The starting design is a 94-residue helical minibinder that lays its third, fourth and fifth helices against a mostly helical face of a STAS domain-containing protein from Nevskiaceae. All structures and outcomes here are computed, not measured, and real binding may differ.

Target sequence: MTAKTQLTGELTQQRVPELLTQIGTLAAATEIDLSGVTRTDSAGLALLLEISRRSHHRPVRFVRAPEQLRALAQFFGIAALLRLT

Starting design: SAEELLERLVEALRREDQDAVIEALSRLKGDFPAFRRAMAIATDALQRAEAADPGDEEAEELIEVIYRAMITVFARLPSNIPEKMERYLRQQRQ

Here is the predicted structure of the unmutated complex.
């Protein structure tokens, strides 16, 4: 069964520890909807990288990334690595 | 060079040499064009390693260490760089 989930709110240094408690569920998803993300910093990008690392045999798809997140990933040069759609 | 800095970070992570990790990160943070080139190199290396046969242990190790390097970089970036980028993006919306 294909698991779909979403992340909402801030993907930031403050919130990443809480989200890491859910890392097993996030990495088991086939798709994570990012449309509800309101702000992202470099720690949030590190979280997305950790999800990708854990799922590299069956990569999680990040979909509907907001423009701020896309722009930050492009700024740091990792938008392609994260396969943002 | 960006390739040399990335290789130093990868090797330092393989050796579990925290001082070398910190040094490589410091050099990357001080040269943003080199940082961006290193990210492009890491992306390309991951794509090549992911194209290898599933049982290739060398490819699996490379995937793991490159991801760990990338995660280490982004987890240790100064907190004000992302905020400066976010302010820039907000100013463009307003």
């Amino acid at each position: 069964m294909t698991a779909k989930t979403q992340l909402t709110g801030e993907l930031t240094q403050q919130r990443v520890p809480e989200l890491l408690t859910q890392i097993g569920t996030l990495a088991a998803a086939t798709e994570i909807d990012l449309s509800g993300v309101t702000r992202t910093d470099s720690a949030g990008l590190a979280l997305l990288l950790e999800i990708s690392r854990r799922s590299h045999h069956r990569p999680v798809r990040f979909v509907r990334a907001p423009e701020q997140l896309r722009a930050l990933a492009q700024f740091f040069g990792i938008a392609a690595l994260l396969r943002l759609t | 060079s960006a390739e040399e800095l990335l290789e130093r970070l990868v090797e330092a992570l393989r050796r579990e040499d925290q001082d070398a990790v910190i040094e490589a990160l410091s050099r990357l943070k001080g040269d943003f064009p080199a940082f961006r080139r290193a990210m492009a190199i890491a992306t390309d290396a991951l794509q090549r390693a992911e194209a290898a046969d599933p049982g290739d242990e060398e490819a699996e190790e490379l995937i793991e260490v490159i991801y760990r390097a990338m995660i280490t970089v982004f987890a240790r970036l100064p907190s004000n760089i992302p905020e400066k980028m976010e302010r820039y993006l907000r100013q463009q919306r307003q």

Residues belong to the binder unless marked as the target's. On helix 4, F74 sits among target S42, L45, A46, L49, F76 and I78, while E64, Y67 and I71 gather around target R53. Helices 3 and 5 flank target F75 and F76. Each round modifies the working design, the best so far.

Round 1. The binder bearing F35M+Y67Q+I71M+L77D is predicted to engage the target far less tightly than the starting design. No reliable pose emerges, so its contacts are unknown. The original F35 and L77 cover target F76, and Y67 and I71 meet target R53. Making this surface more polar may be the cost.

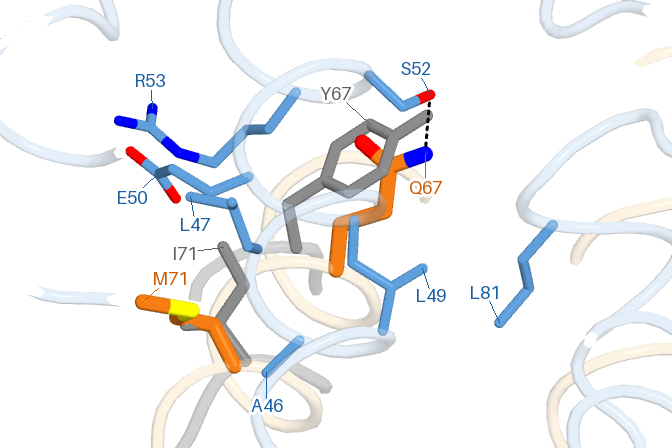
I71M and Y67Q near target L49, S52 and R53, with old side chains gray, new ones orange and target residues blue. Throughout, dashed lines are the polar contacts of just the one model drawn; the text follows the consensus of the predictions, so the two can differ.

Round 2. Calculations indicate that F35W+M39W+I71L+M85L disfavors complex formation. The tryptophans and L85 keep their predecessors' partners, but L71 trades target R53 for target A46. R68 also comes close to target R53, and repulsion between the two may contribute.

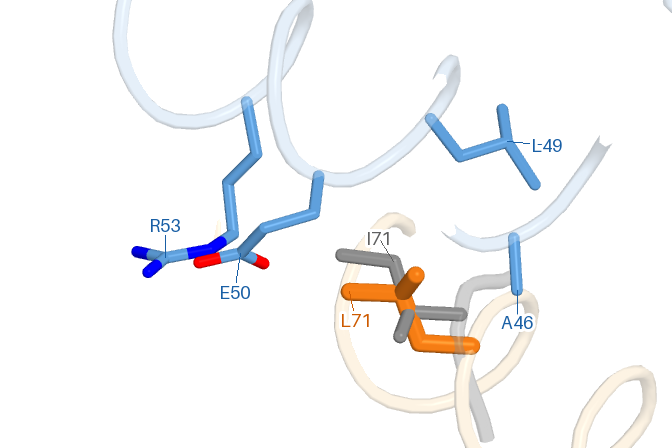
I71L beside target A46, L49, E50 and R53.

Round 3. Y67N+F74L is expected to be strongly detrimental to binding. L74 keeps the backbone hydrogen bond to target S42 but no longer reaches target L45, L49 or I78, and N67 loses target S52. The smaller side chains probably leave space that the rings fill.

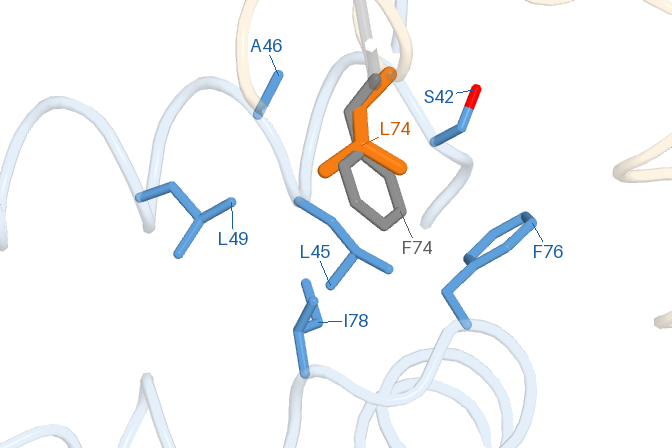
F74L among target S42, L45, A46, L49, F76 and I78.

Round 4. E86M+L89M is evaluated. Predicted verdict: neutral. Position 86 goes from grazing target Q68 to grazing target F75. M89 keeps target A71 and adds target F75, with no evident benefit. The starting design remains the working design.

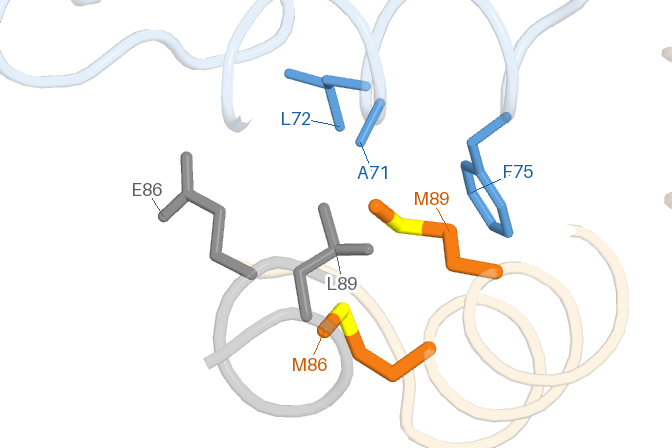
L89M and E86M near target A71, L72 and F75, with the old binder laid onto the new pose.

Round 5. The E64M+I71M+F74H+L89H variant is modelled as binding far less strongly than the working design. It cannot be placed with confidence. Methionine cannot reproduce the salt bridge from E64 to target R53, and histidine is plausibly too polar for the pocket around F74, though neither effect is isolated.

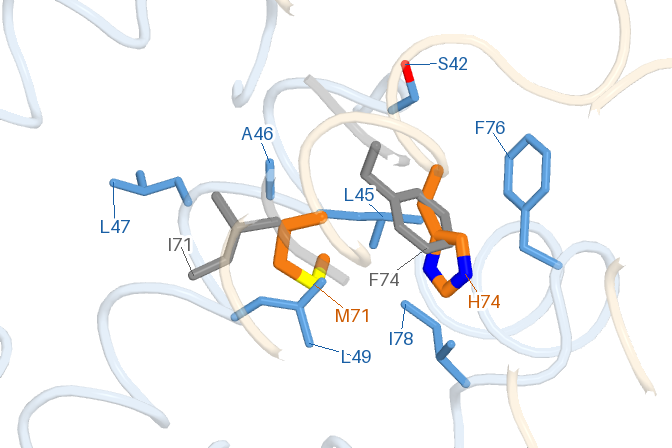
F74H and I71M laid onto the earlier pose, near target L45, L49, F76 and I78.

Round 6. If F32L+F35Y is introduced, the predicted verdict is improvement. L32 holds target F75 but releases target F76, against which Y35 still rests. Elsewhere, the S79 backbone gains a hydrogen bond to target R39, P82 reaches target L72 and L89 reaches target F75, while other contacts lapse, including M39 with target I78. The gain may come from this resettling. Both substitutions enter the working design.

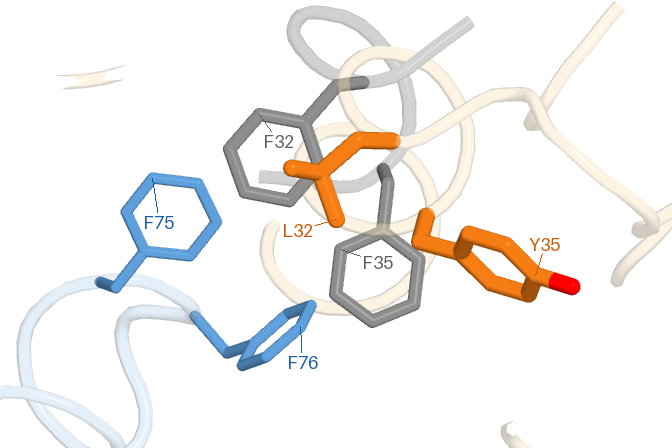
F32L and F35Y beside target F75 and F76.

Round 7. With M70V+S79D, the binder is predicted to hold the target far less tightly than the new working design does. M70 spans target L49 and L81, whereas the shorter valine reaches only the former. D79 loses the backbone hydrogen bond to target R39. Either loss could matter.

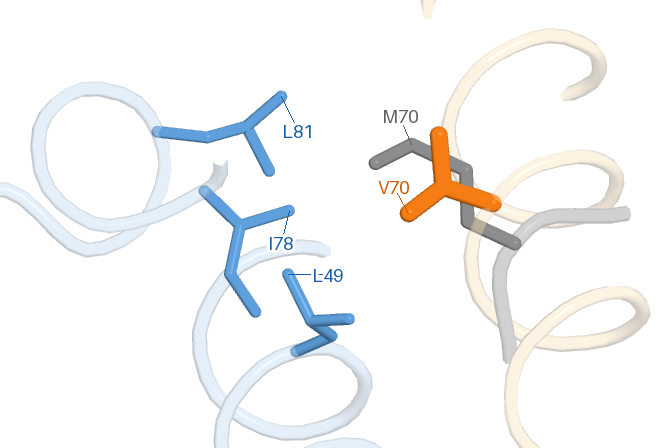
M70V near target L49, I78 and L81.

Round 8. By calculation, A75S+L77Y+P82L+E83Q strongly disfavors complex formation. Y77 only brushes target S42, where leucine sits snugly, and S79 loses its bond to target R39. L82 adds target S42 and F76, while positions 75 and 83 remain marginal. A disturbed loop before helix 5 may outweigh the added packing.

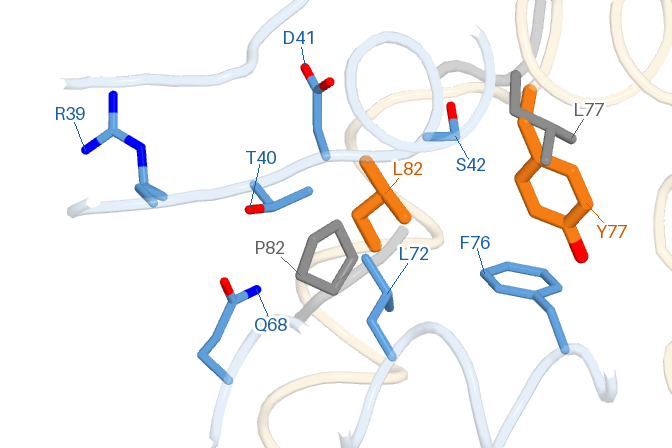
P82L and L77Y near target D41, S42, L72 and F76.

Round 9. L32F+Y35F+P54E+K84L is expected to benefit binding relative to the working design. Both original phenylalanines return, and F32 regains target F76. Y67 now reaches target L81, R68 leans on target R53 despite their like charges, and S79 loses its bond to target R39. Positions 54 and 84 have no stable target contact before or after, so contacts do not explain their part. This variant becomes the working design.

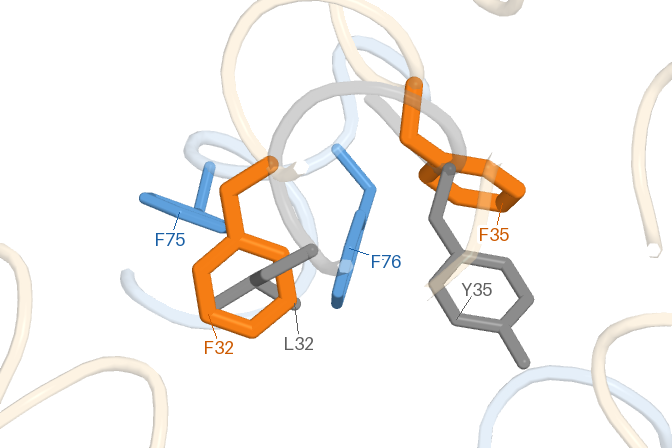
L32F and Y35F beside target F75 and F76.

Round 10. E50R+Y67R+M70L+P82S is evaluated. Predicted verdict: a large loss. Y67 lies across target L49, S52, R53 and L81, but R67 retains only target R53. L70 merely skims methionine's partners, and R50 approaches target R83. Thinner packing and charge repulsion probably outweigh a new hydrogen bond from S82 to the backbone of target S42.

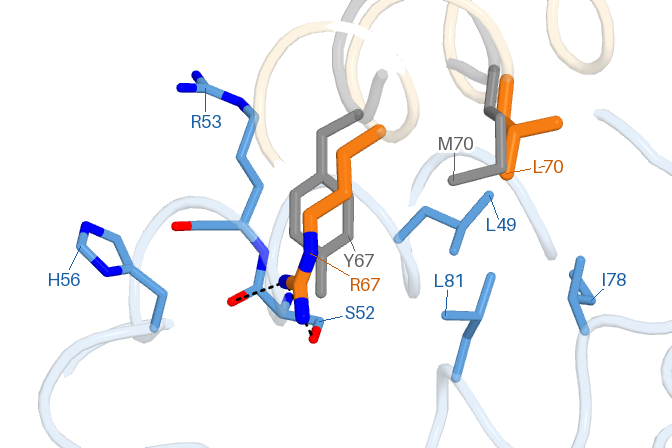
Y67R and M70L near target L49, S52, R53 and L81.

Round 11. The R36H+R68I variant is computed to bind far less strongly than the working design. H36 settles against target F76 and G77, giving up arginine's hydrogen bond to the backbone of target F75. I68 removes a like charge beside target R53, but also most of the packing there. One or both arginines may be useful for their reach.

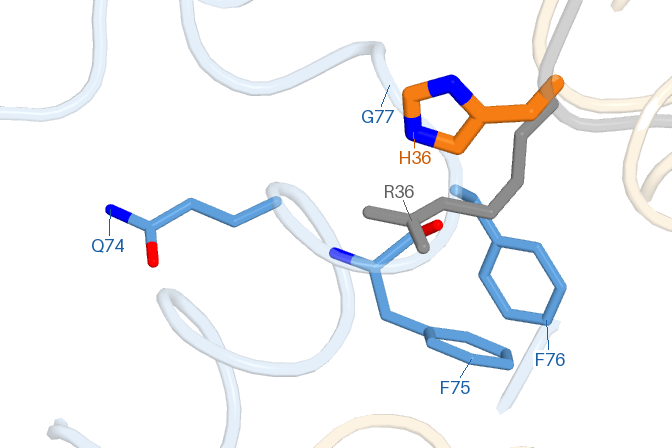
R36H beside target Q74, F75, F76 and G77.

Round 12. Introducing F32I+M85I brings a predicted impairment. Both isoleucines keep target F75, but position 32 loses target F76 and position 85 loses target L72. L32 gives up the same contact in the improved round 6 variant, so position 85, or isoleucine's poorer fit in helices, may matter more.

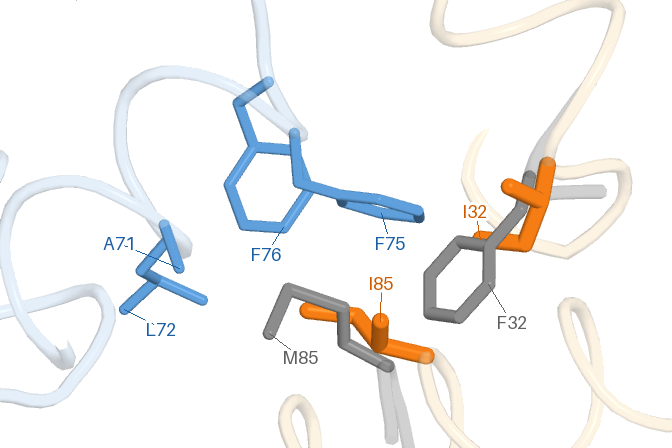
M85I and F32I near target L72, F75 and F76.

Round 13. The binder bearing T43V+L89E is predicted to engage the target far less tightly. V43 firms up a glancing contact with target L81, but E89 leaves target F75, and P82 parts from target D41 and L72. A carboxylate seems poorly suited to the nonpolar patch under helix 5.

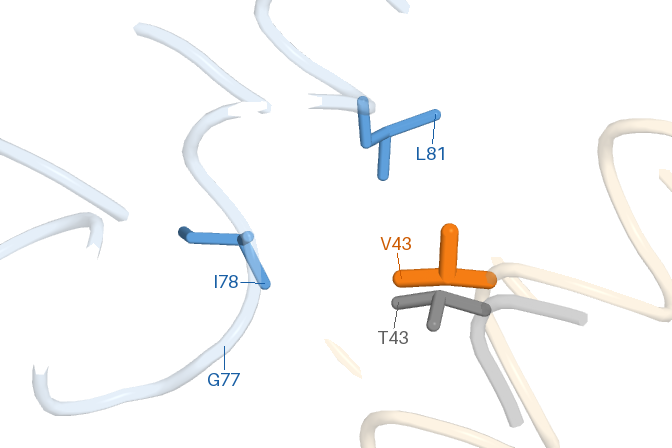
T43V near target G77, I78 and L81.

Round 14. Calculations indicate that R36F+F74Q heavily disfavors the complex. The pose is too uncertain to read. Phenylalanine cannot donate arginine's hydrogen bond to target F75, and glutamine offers a polar amide to a largely hydrophobic pocket, so both changes may hurt.

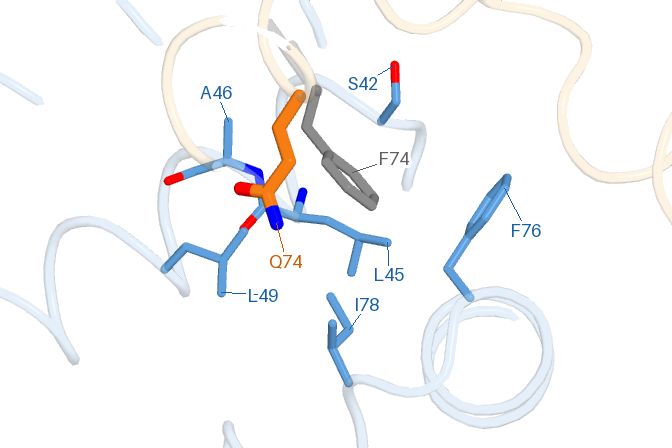
F74Q laid onto the earlier pose, among target L45, L49, F76 and I78.

Round 15. F32P+E60D+Y67W+P82L is expected to be very detrimental to binding. W67 keeps tyrosine's partners, but the shorter D60 loses the hydrogen bonds to target H56 and H57. L82 comes away from target D41 and L72. P32 loses target F76 and might also distort helix 3.

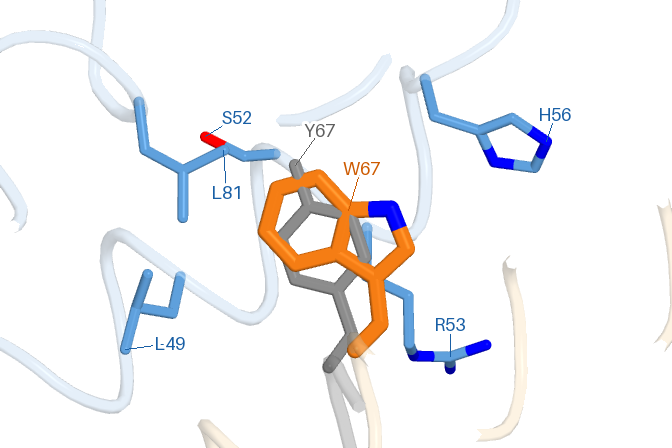
Y67W beside target L49, S52, R53 and L81.

Round 16. L46V+E64D+Y67F+L77M is evaluated. Predicted verdict: a large loss. V46 and F67 keep the same neighbors. D64 retains the salt bridge to target R53 without lying against it, and position 77 loses its backbone hydrogen bond to target S42. These modest changes do not readily explain so large a drop.

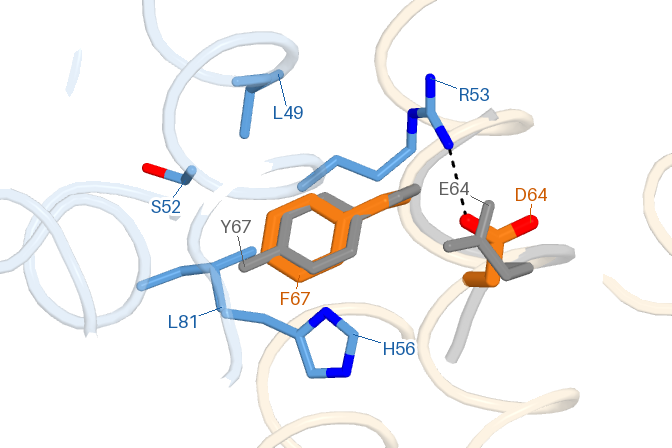
Y67F and E64D near target L49, S52, R53 and H56.

Round 17. The E23R+F74L+L77F+P82D variant is modelled as binding far less strongly. L74 keeps most of the pocket this time but misses target I78, and F77 only grazes target S42. D82 bonds to the backbone of target S42 but puts a negative charge beside target D41, which is probably unfavorable. Position 23 stays out of the interface.

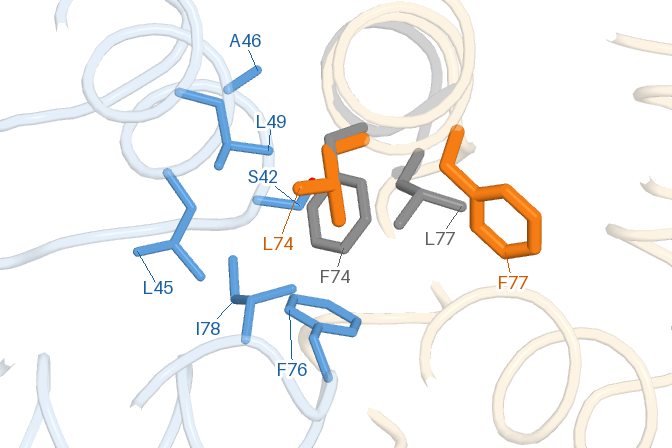
F74L and L77F near target S42, L45, F76 and I78.

Round 18. If E64W+S79Y is introduced, the prediction is severe impairment. W64 still lies against target R53 but forfeits the salt bridge. Y79 loses serine's light contact with target Q13 and D41, and P82 lifts off target D41 and L72. Lost charge pairing and a bulkier loop are both plausible causes.

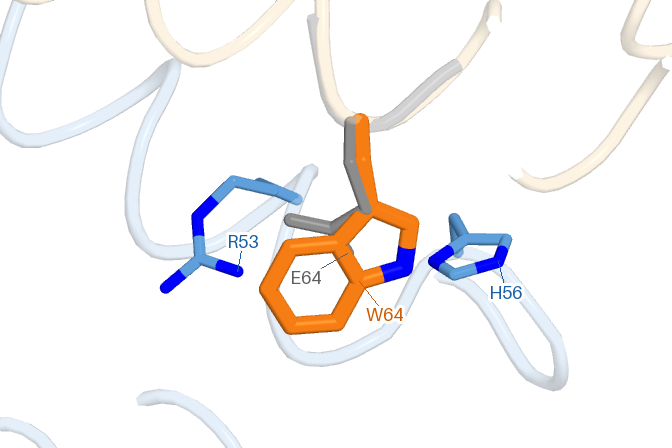
E64W beside target R53 and H56.

Round 19. The binder bearing F35K+I71V+P78S+Y88E is predicted to engage the target far less tightly. K35 still meets target F76, but V71 falls short of target R53, S78 loses a faint touch on target S42, and E88 abandons target F75. P82 and M85 also shed contacts, suggesting that charges near the target's aromatic pair unsettle helix 5.

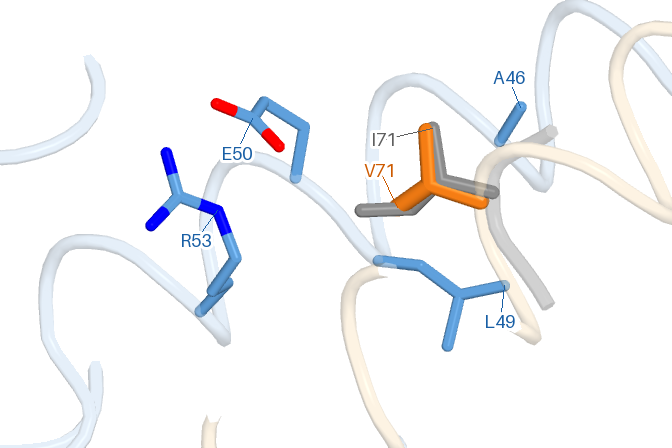
I71V beside target A46, L49, E50 and R53.

The best design overall comes from round 9 and is predicted to bind far better than the start, with a confidently modelled interface. Because the round 6 substitutions are reversed, its only net change is P54E+K84L, in a loop and in helix 5 respectively. The pair presumably acts indirectly, and neither is tested alone.

Final design: SAEELLERLVEALRREDQDAVIEALSRLKGDFPAFRRAMAIATDALQRAEAADEGDEEAEELIEVIYRAMITVFARLPSNIPELMERYLRQQRQ

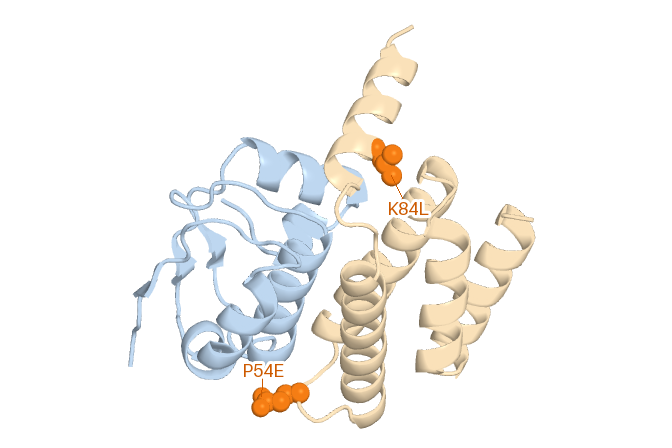
The final complex, with the target pale blue, the binder pale orange and the P54E and K84L side chains as orange spheres.

Against this target, the predictions favor a phenylalanine at position 74, filling the pocket lined by target L45, L49, F76 and I78. Y67, M70 and I71 extend the packing over target L49, and L46 meets target L81. The target's F75 and F76 appear to want aromatic or aliphatic cover, supplied by F32, F35, I81, M85, Y88 and L89, with L32 and Y35 also acceptable together. At the edges, long polar side chains are favored: E60 for target H56 and H57, E64 for target R53, and R36 for the backbone of target F75. L77 and P82 are best kept beside target S42 and D41, as are E54 and L84 outside the interface.

Since substitutions come in groups, individual liabilities are inferred. The predictions argue against smaller or polar residues at position 74, shortened side chains along the contact face of helix 4, new charges beside the target's aromatic pair or an acid beside target D41, and bulky or acidic replacements in the loop before helix 5.